Client: An arginine on one strand of my target, a DUF2147 domain-containing protein from Alphaproteobacteria, meets two glutamates of my antibody Fv.

Target: MTAPLLAAFLAAAIPHGAAGGIYGTWSNPAGSVIVRTAPCGAAVCGRVVWASPKARDDAARKGGVRQLVGLELLRGYRATGPRRWEGRAFVPDLGDEFASQMVQTGPNQIEIEGCRFGGLVCKTQVWHRAVPPAQGRRR

Starting Fv: VH: QVQLQQSGAELMKPGASVKISCKATGYSSTLNFIEWVKQRPGHGLEWIGEILLRSGSTHYNEKFKGKATFTADKSSNTAYMQLSSLTSEDSAVYYCARLRTIDGRQYFYWGQGTSVTVSS VL: DIKMTQSPSSMYASLGERVTITCKASQDIGDLLNWFQQKPGKSPKTLIYRASNLEDGVPSRFSGSGSGQDYSLTISSLEYEDMGIYYCLQHSYSPATFGSGTKLEIK

Predicted complex (target, then binder):
């Protein structure tokens, strides 16, 4: 049991600074959304585990997203190197997904880039490792 | 279209330092590493390390720590590698390279190479 | 560090011959294995990415296969322009590591 999981983890790519690898919980720059990253098959995926009331309201009004918590924001990120992945990012306020790269630049920091129009227009966000607020972690 | 243009050949004395540049053109700013590779005649290719142009984040092959130092100027999309305390073993062609992934397709672009010769 | 054992170190082959070059990794590297060709005085040129995917503009006589620890580059019918040195590269683990190269000559 434990050996196959460890072997699969090691085969995927060992993040720089093993204790601060790609799996964990990450906050967007605004501090309004926290995403948990985890394996999804051979890829890395990220689901919202917490969002501020304003972020939930904005996602519903602007992007038609009725249930932001639990939504998969980071989709099918396959490794492209030891600290880098490529996949698709869903942007709740736009209600749409975009081609995306993700790079871990430190044990507590990742940079996520989303691009439109075949890579002509790109934006990058710096996300930091975070712990969801304690008030109602849905026990 | 991505192009990597490296600085010209260098003839150096032992003990000196040299700084090689690699300018990326034909692409907007993105999350891109510049890889550095050494090639000595008869010794194949060795990965020296990489630098992320956007943030200056670096990773070195342990073999080259203390020998190579990476810096970047993101306003000009230019990466630099400095080699210190040169010896004859540093005589090589040095390449910069860049991995770009677009919709699951990978493109590895290579600079033209910079020859460094360390004379006795 | 991942050791990439490339074989053969050199070979002679005839025009039209099938040529196979191998790389063995010291551990499972997944699919981040590339093949490059380098001609005298030139930069390396990518042939194969992700073990088996042909790079744009590379002739279809080139193919890559393998997984885990064992990888191969095959030229189905050798042509004169295929002379050069071939390298594999794993970039799943840091430091990225190359095979030692295979010099391919036409006899």
């Amino acid at each position: 049991m434990t050996a196959p999981l460890l072997a699969a983890f090691l085969a995927a790519a060992i993040p720089h600074g093993a204790a601060g690898g790609i799996y964990g919980t990450w906050s967007n720059p605004a501090g309004s959304v926290i995403v948990r990253t985890a394996p999804c098959g051979a890829a890395v995926c990220g689901r919202v585990v917490w969002a501020s009331p304003k972020a939930r309201d904005d996602a519903a009004r602007k992007g038609g997203v009725r249930q932001l918590v639990g939504l998969e924001l980071l989709r099918g990120y396959r490794a492209t190197g030891p600290r880098r992945w490529e996949g698709r990012a869903f942007v709740p306020d736009l209600g749409d997904e975009f081609a995306s790269q993700m790079v871990q630049t430190g044990p507590n920091q990742i940079e996520i880039e989303g691009c439109r129009f075949g890579g002509l227009v790109c934006k990058t966000q710096v996300w930091h490792r975070a712990v969801p607020p304690a008030q109602g972690r849905r026990r | 279209q991505v192009q990597l243009q490296q600085s010209g050949a260098e003839l150096m004395k032992p003990g000196a330092s040299v700084k090689i540049s690699c300018k990326a053109t034909g692409y907007s700013s993105t999350l891109n590493f510049i890889e550095w590779v050494k090639q000595r005649p008869g010794h194949g290719l060795e990965w020296i390390g990489e630098i992320l142009l956007r943030s200056g984040s670096t990773h070195y092959n342990e073999k080259f720590k203390g020998k190579a130092t990476f810096t970047a100027d993101k306003s000009s999309n230019t990466a630099y590698m400095q080699l210190s305390s040169l010896t004859s073993e540093d005589s090589a062609v040095y390449y910069c390279a860049r991995l770009r992934t677009i919709d699951g397709r990978q493109y590895f672009y290579w600079g033209q190479g910079t020859s460094v010769t360390v004379s006795s | 560090d991942i050791k990439m054992t490339q074989s053969p170190s050199s070979m002679y082959a005839s025009l039209g011959e099938r040529v196979t070059i191998t790389c063995k990794a010291s551990q499972d590297i997944g699919d981040l294995l590339n093949w490059f060709q380098q001609k005298p005085g030139k930069s390396p040129k990518t042939l194969i990415y992700r073990a088996s995917n042909l790079e744009d503009g590379v002739p279809s006589r080139f193919s890559g296969s393998g997984s885990g620890q064992d990888y191969s580059l095959t030229i189905s019918s050798l042509e004169y322009e295929d002379m050069g040195i071939y390298y594999c590269l794993q970039h799943s683990y840091s430091p990225a590591t190359f095979g030692s190269g295979t010099k391919l000559e036409i006899k």

Consultant: That is target R84, paired with HC E35 and E50. HC and LC mark the antibody's heavy and light chains, each numbered sequentially. The structures here are models, so every effect on binding is computed rather than measured.

Client: What do HC L31M and G104N do?

Consultant: Predicted affinity falls sharply. In the parent sequence, HC L31 rests against target Q101, V103, E111, E113 and T124, while HC G104 makes a backbone hydrogen bond to target E86. The variant has no reliable pose, so contacts cannot explain the loss.

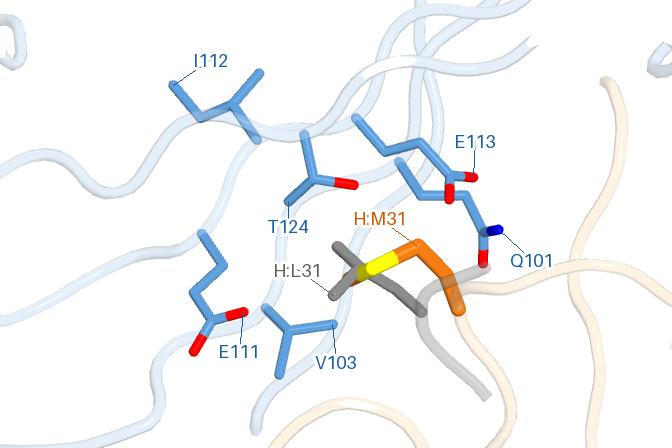
HC L31M laid onto the parent's pose near target Q101, V103 and E113, with the old side chain gray, the new one orange and the target blue. Here and below, any dashes link polar atoms that lie close in one sampled model; the text goes by what most predictions agree on, which may be fewer bonds.

Client: And HC E35P with S55R?

Consultant: The predicted effect is negative. Proline gives up the salt bridge to target R84. HC R55 gains one to target E111, but HC R54 loses its own, so the new arginine seems merely to replace its neighbor.

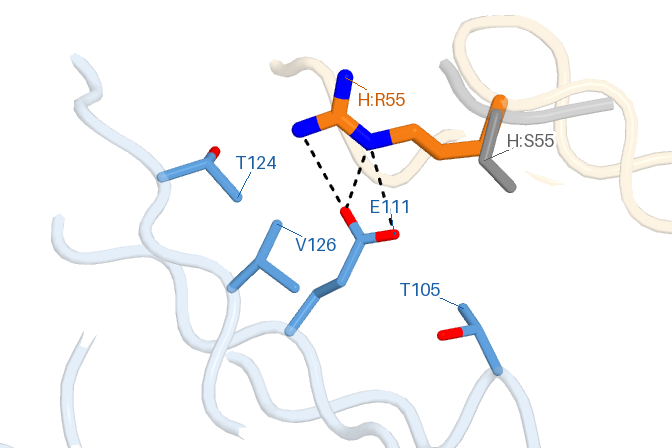
HC S55R near target T105, E111, T124 and V126.

Client: What about LC H91L and A96W?

Consultant: Computed binding goes up, and this becomes the parent sequence. LC 91 only grazes the target either way. Tryptophan, however, reaches target R84, where alanine had no stable contact, and aromatic rings suit arginine's flat, charged end. HC D103 also gains a salt bridge to target R88. The tryptophan is a plausible cause, though it is not tested alone.

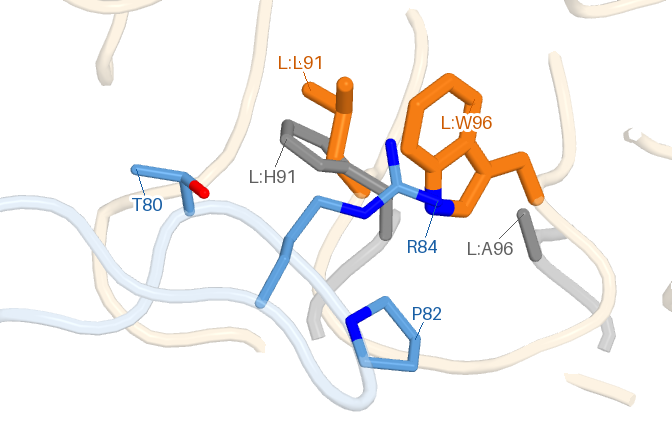
LC H91L and A96W beside target T80, P82 and R84.

Client: Next, HC F33P and D103L?

Consultant: They are expected to reduce affinity. Proline still touches target R84 but loses phenylalanine's contact with V103. Leucine meets target A99, giving up the salt bridge to R88 and the backbone hydrogen bond to E86. That greasy contact probably cannot repay the losses.

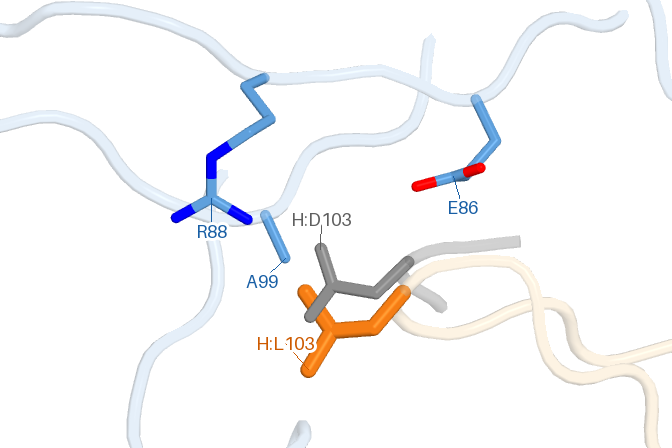
HC D103L with target E86, R88 and A99.

Client: How do HC E50D and LC S94T fare?

Consultant: Predicted affinity falls. The shorter aspartate keeps target R84 but no longer pairs with R83, and threonine only brushes target P82, which serine sat against. Even conservative mutations appear to loosen the fit around this loop.

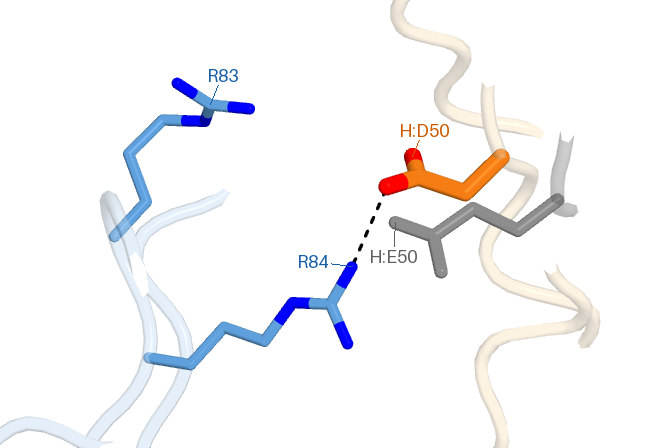
HC E50D facing target R83 and R84.

Client: What happens with HC S55D and G104D?

Consultant: Computed binding goes down. HC D55 lies near target E111, and HC D104 lies near target E86 without glycine's backbone hydrogen bond. Both place acid beside acid, so repulsion is likely. LC W96 also loses contact with target R84.

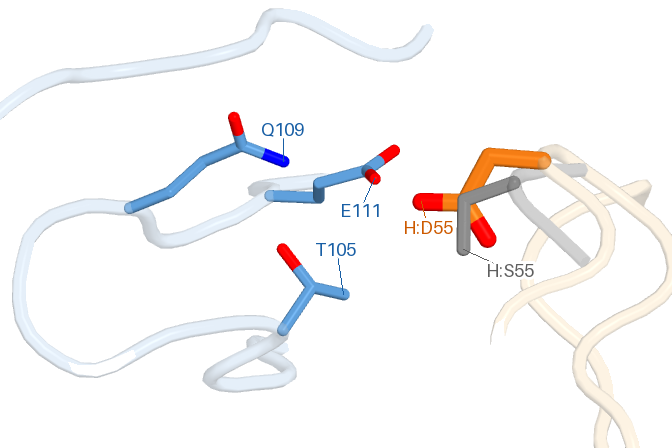
HC S55D near target T105, Q109 and E111.

Client: And HC S55Y with LC S92N?

Consultant: The predicted effect is strongly negative. In the parent sequence these serines just skim target E111 and P82, respectively. Larger residues might crowd the interface, but without a dependable pose that is a guess.

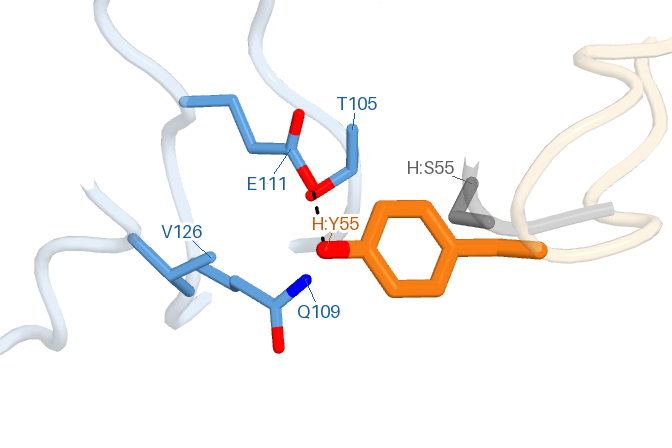
HC S55Y with target T105, Q109, E111 and V126.

Client: How about HC L31Y and LC Y93E?

Consultant: Predicted affinity drops steeply. The parent's HC L31 both packs against and makes backbone hydrogen bonds to target Q101 and E113, whereas LC Y93 hardly reaches target P82. That makes the leucine the likelier loss, but the variant's placement is too uncertain to tell.

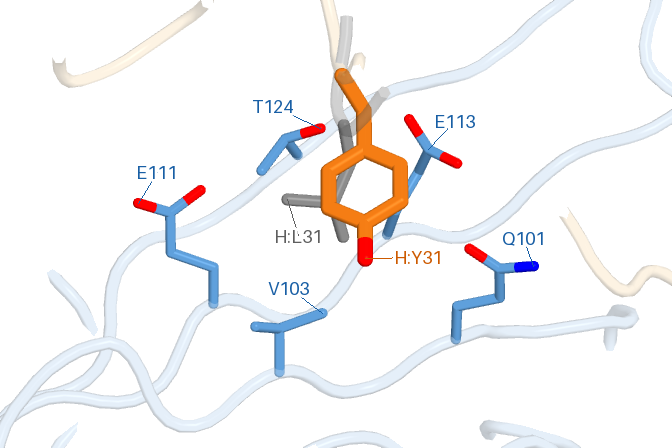
HC L31Y among target Q101, V103, E111, E113 and T124.

Client: What comes of HC E50Q and LC S94Y?

Consultant: Computed binding stays about level, and the parent sequence is kept. Neutral glutamine forfeits the salt bridges to target R83 and R84. Tyrosine lies against target P82 and R83 and hydrogen-bonds to the latter. HC F33 and S57 also pick up R83, while HC H59 releases it and LC W96 leaves R84. Gains and losses seem to cancel.

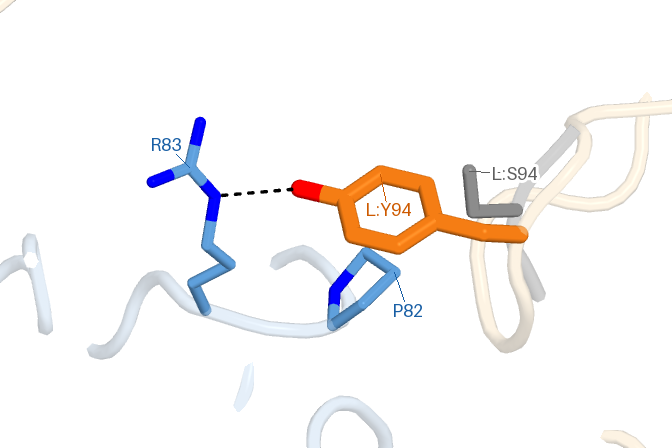
LC S94Y beside target P82 and R83.

Client: And HC L31S with LC L32Q?

Consultant: They are expected to reduce affinity greatly. Both swap leucine for a polar residue, one at the patch around target V103 and the other at target T80. Lost nonpolar packing is a reasonable suspicion, though no trustworthy pose emerges to confirm it.

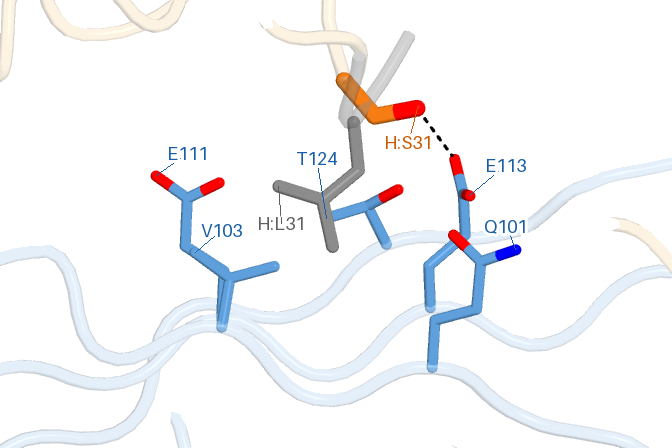
HC L31S with target Q101, V103, E111, E113 and T124.

Client: What about HC L31I and S55E?

Consultant: Computed binding goes far down. Isoleucine keeps much of leucine's packing but loses the backbone hydrogen bond to target Q101. HC E55 touches target T105 and hydrogen-bonds to Q109, yet brings negative charge close to E111. Repulsion and altered shape may both matter, although the contacts hardly account for so large a drop.

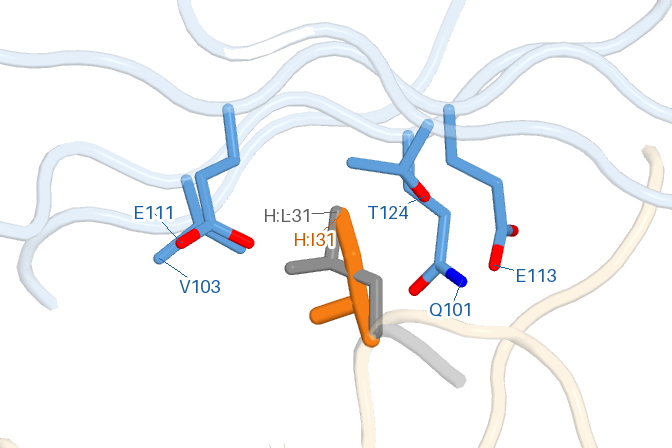
HC L31I against target Q101, V103, E111, E113 and T124.

Client: What do HC L99Y and I102L do?

Consultant: Predicted affinity rises, and both mutations enter the parent sequence. HC L99 scarcely met target T80, whereas tyrosine hydrogen-bonds to its backbone and lies against R84. HC L102 keeps isoleucine's contact with target A99, adds C115 and makes a backbone hydrogen bond to E86. HC T101 now hydrogen-bonds to E86 too. The loop seems better seated, with the credit belonging to the pair.

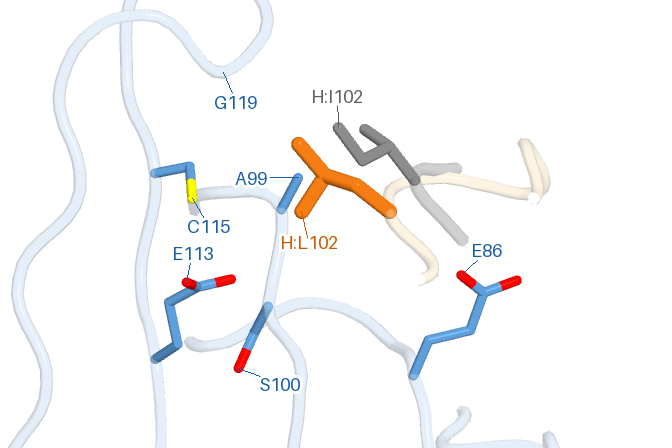
HC I102L near target E86, A99 and C115.

Client: And HC S57T with T101W?

Consultant: The predicted effect is roughly neutral, so neither is carried forward. HC T57 eases away from target T105. Tryptophan keeps target T80 and Q101 but packs against E86 instead of hydrogen-bonding to it, and HC L102 and D103 lose their backbone bonds there. That packing, with a new hydrogen bond from LC R50 to the backbone of target A79, may compensate.

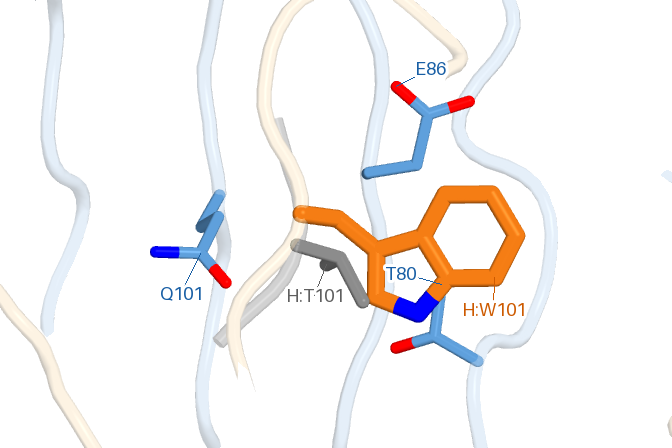
HC T101W with target T80, E86 and Q101.

Client: How do HC S57Y and G104T fare?

Consultant: Computed binding goes down. Tyrosine touches target T105, as serine already does, while HC T104 loses glycine's backbone bond to target E86. HC L102 loses its bond to E86 too, and HC H59 leaves target R83. New contacts, including a salt bridge from LC R50 to target E86, apparently fall short. Glycine may allow a loop shape that other residues resist.

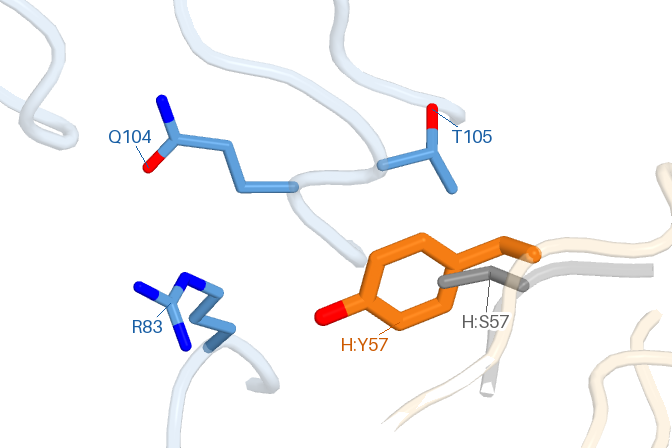
HC S57Y near target R83, Q104 and T105.

Client: Which design is best overall?

Consultant: The one with LC H91L and A96W plus HC L99Y and I102L. Its predicted affinity is far above the start's, and its modeled interface is confident.

Final Fv: VH: QVQLQQSGAELMKPGASVKISCKATGYSSTLNFIEWVKQRPGHGLEWIGEILLRSGSTHYNEKFKGKATFTADKSSNTAYMQLSSLTSEDSAVYYCARYRTLDGRQYFYWGQGTSVTVSS VL: DIKMTQSPSSMYASLGERVTITCKASQDIGDLLNWFQQKPGKSPKTLIYRASNLEDGVPSRFSGSGSGQDYSLTISSLEYEDMGIYYCLQLSYSPWTFGSGTKLEIK

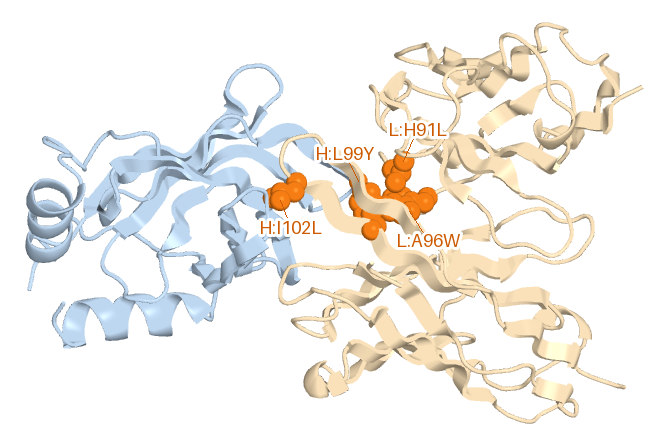
The final complex, with the target pale blue, the binder pale orange and side chains that differ from the start as orange spheres.

Client: So what does this target want from a binder?

Consultant: The predictions favor surrounding target R84 with acids, HC E35 and E50, and aromatic rings, HC F33, HC Y99 and LC W96. They favor hydrogen bonds to target E86 from HC 101 to 104, with leucine at 102 against target A99 and C115, and glycine at 104. Elsewhere they favor complementary charges: HC R54 with target E111, HC R100 with target E113, HC D103 with target R88, and LC D31 with target R78.

They also favor keeping leucine at HC 31, beside target V103, and a small serine at HC 55. Every variant replacing either, or HC G104, has lower predicted affinity, though each carries a second mutation. The models argue against new acids beside target E86 or E111, and against prolines that remove contacts at HC 33 or 35.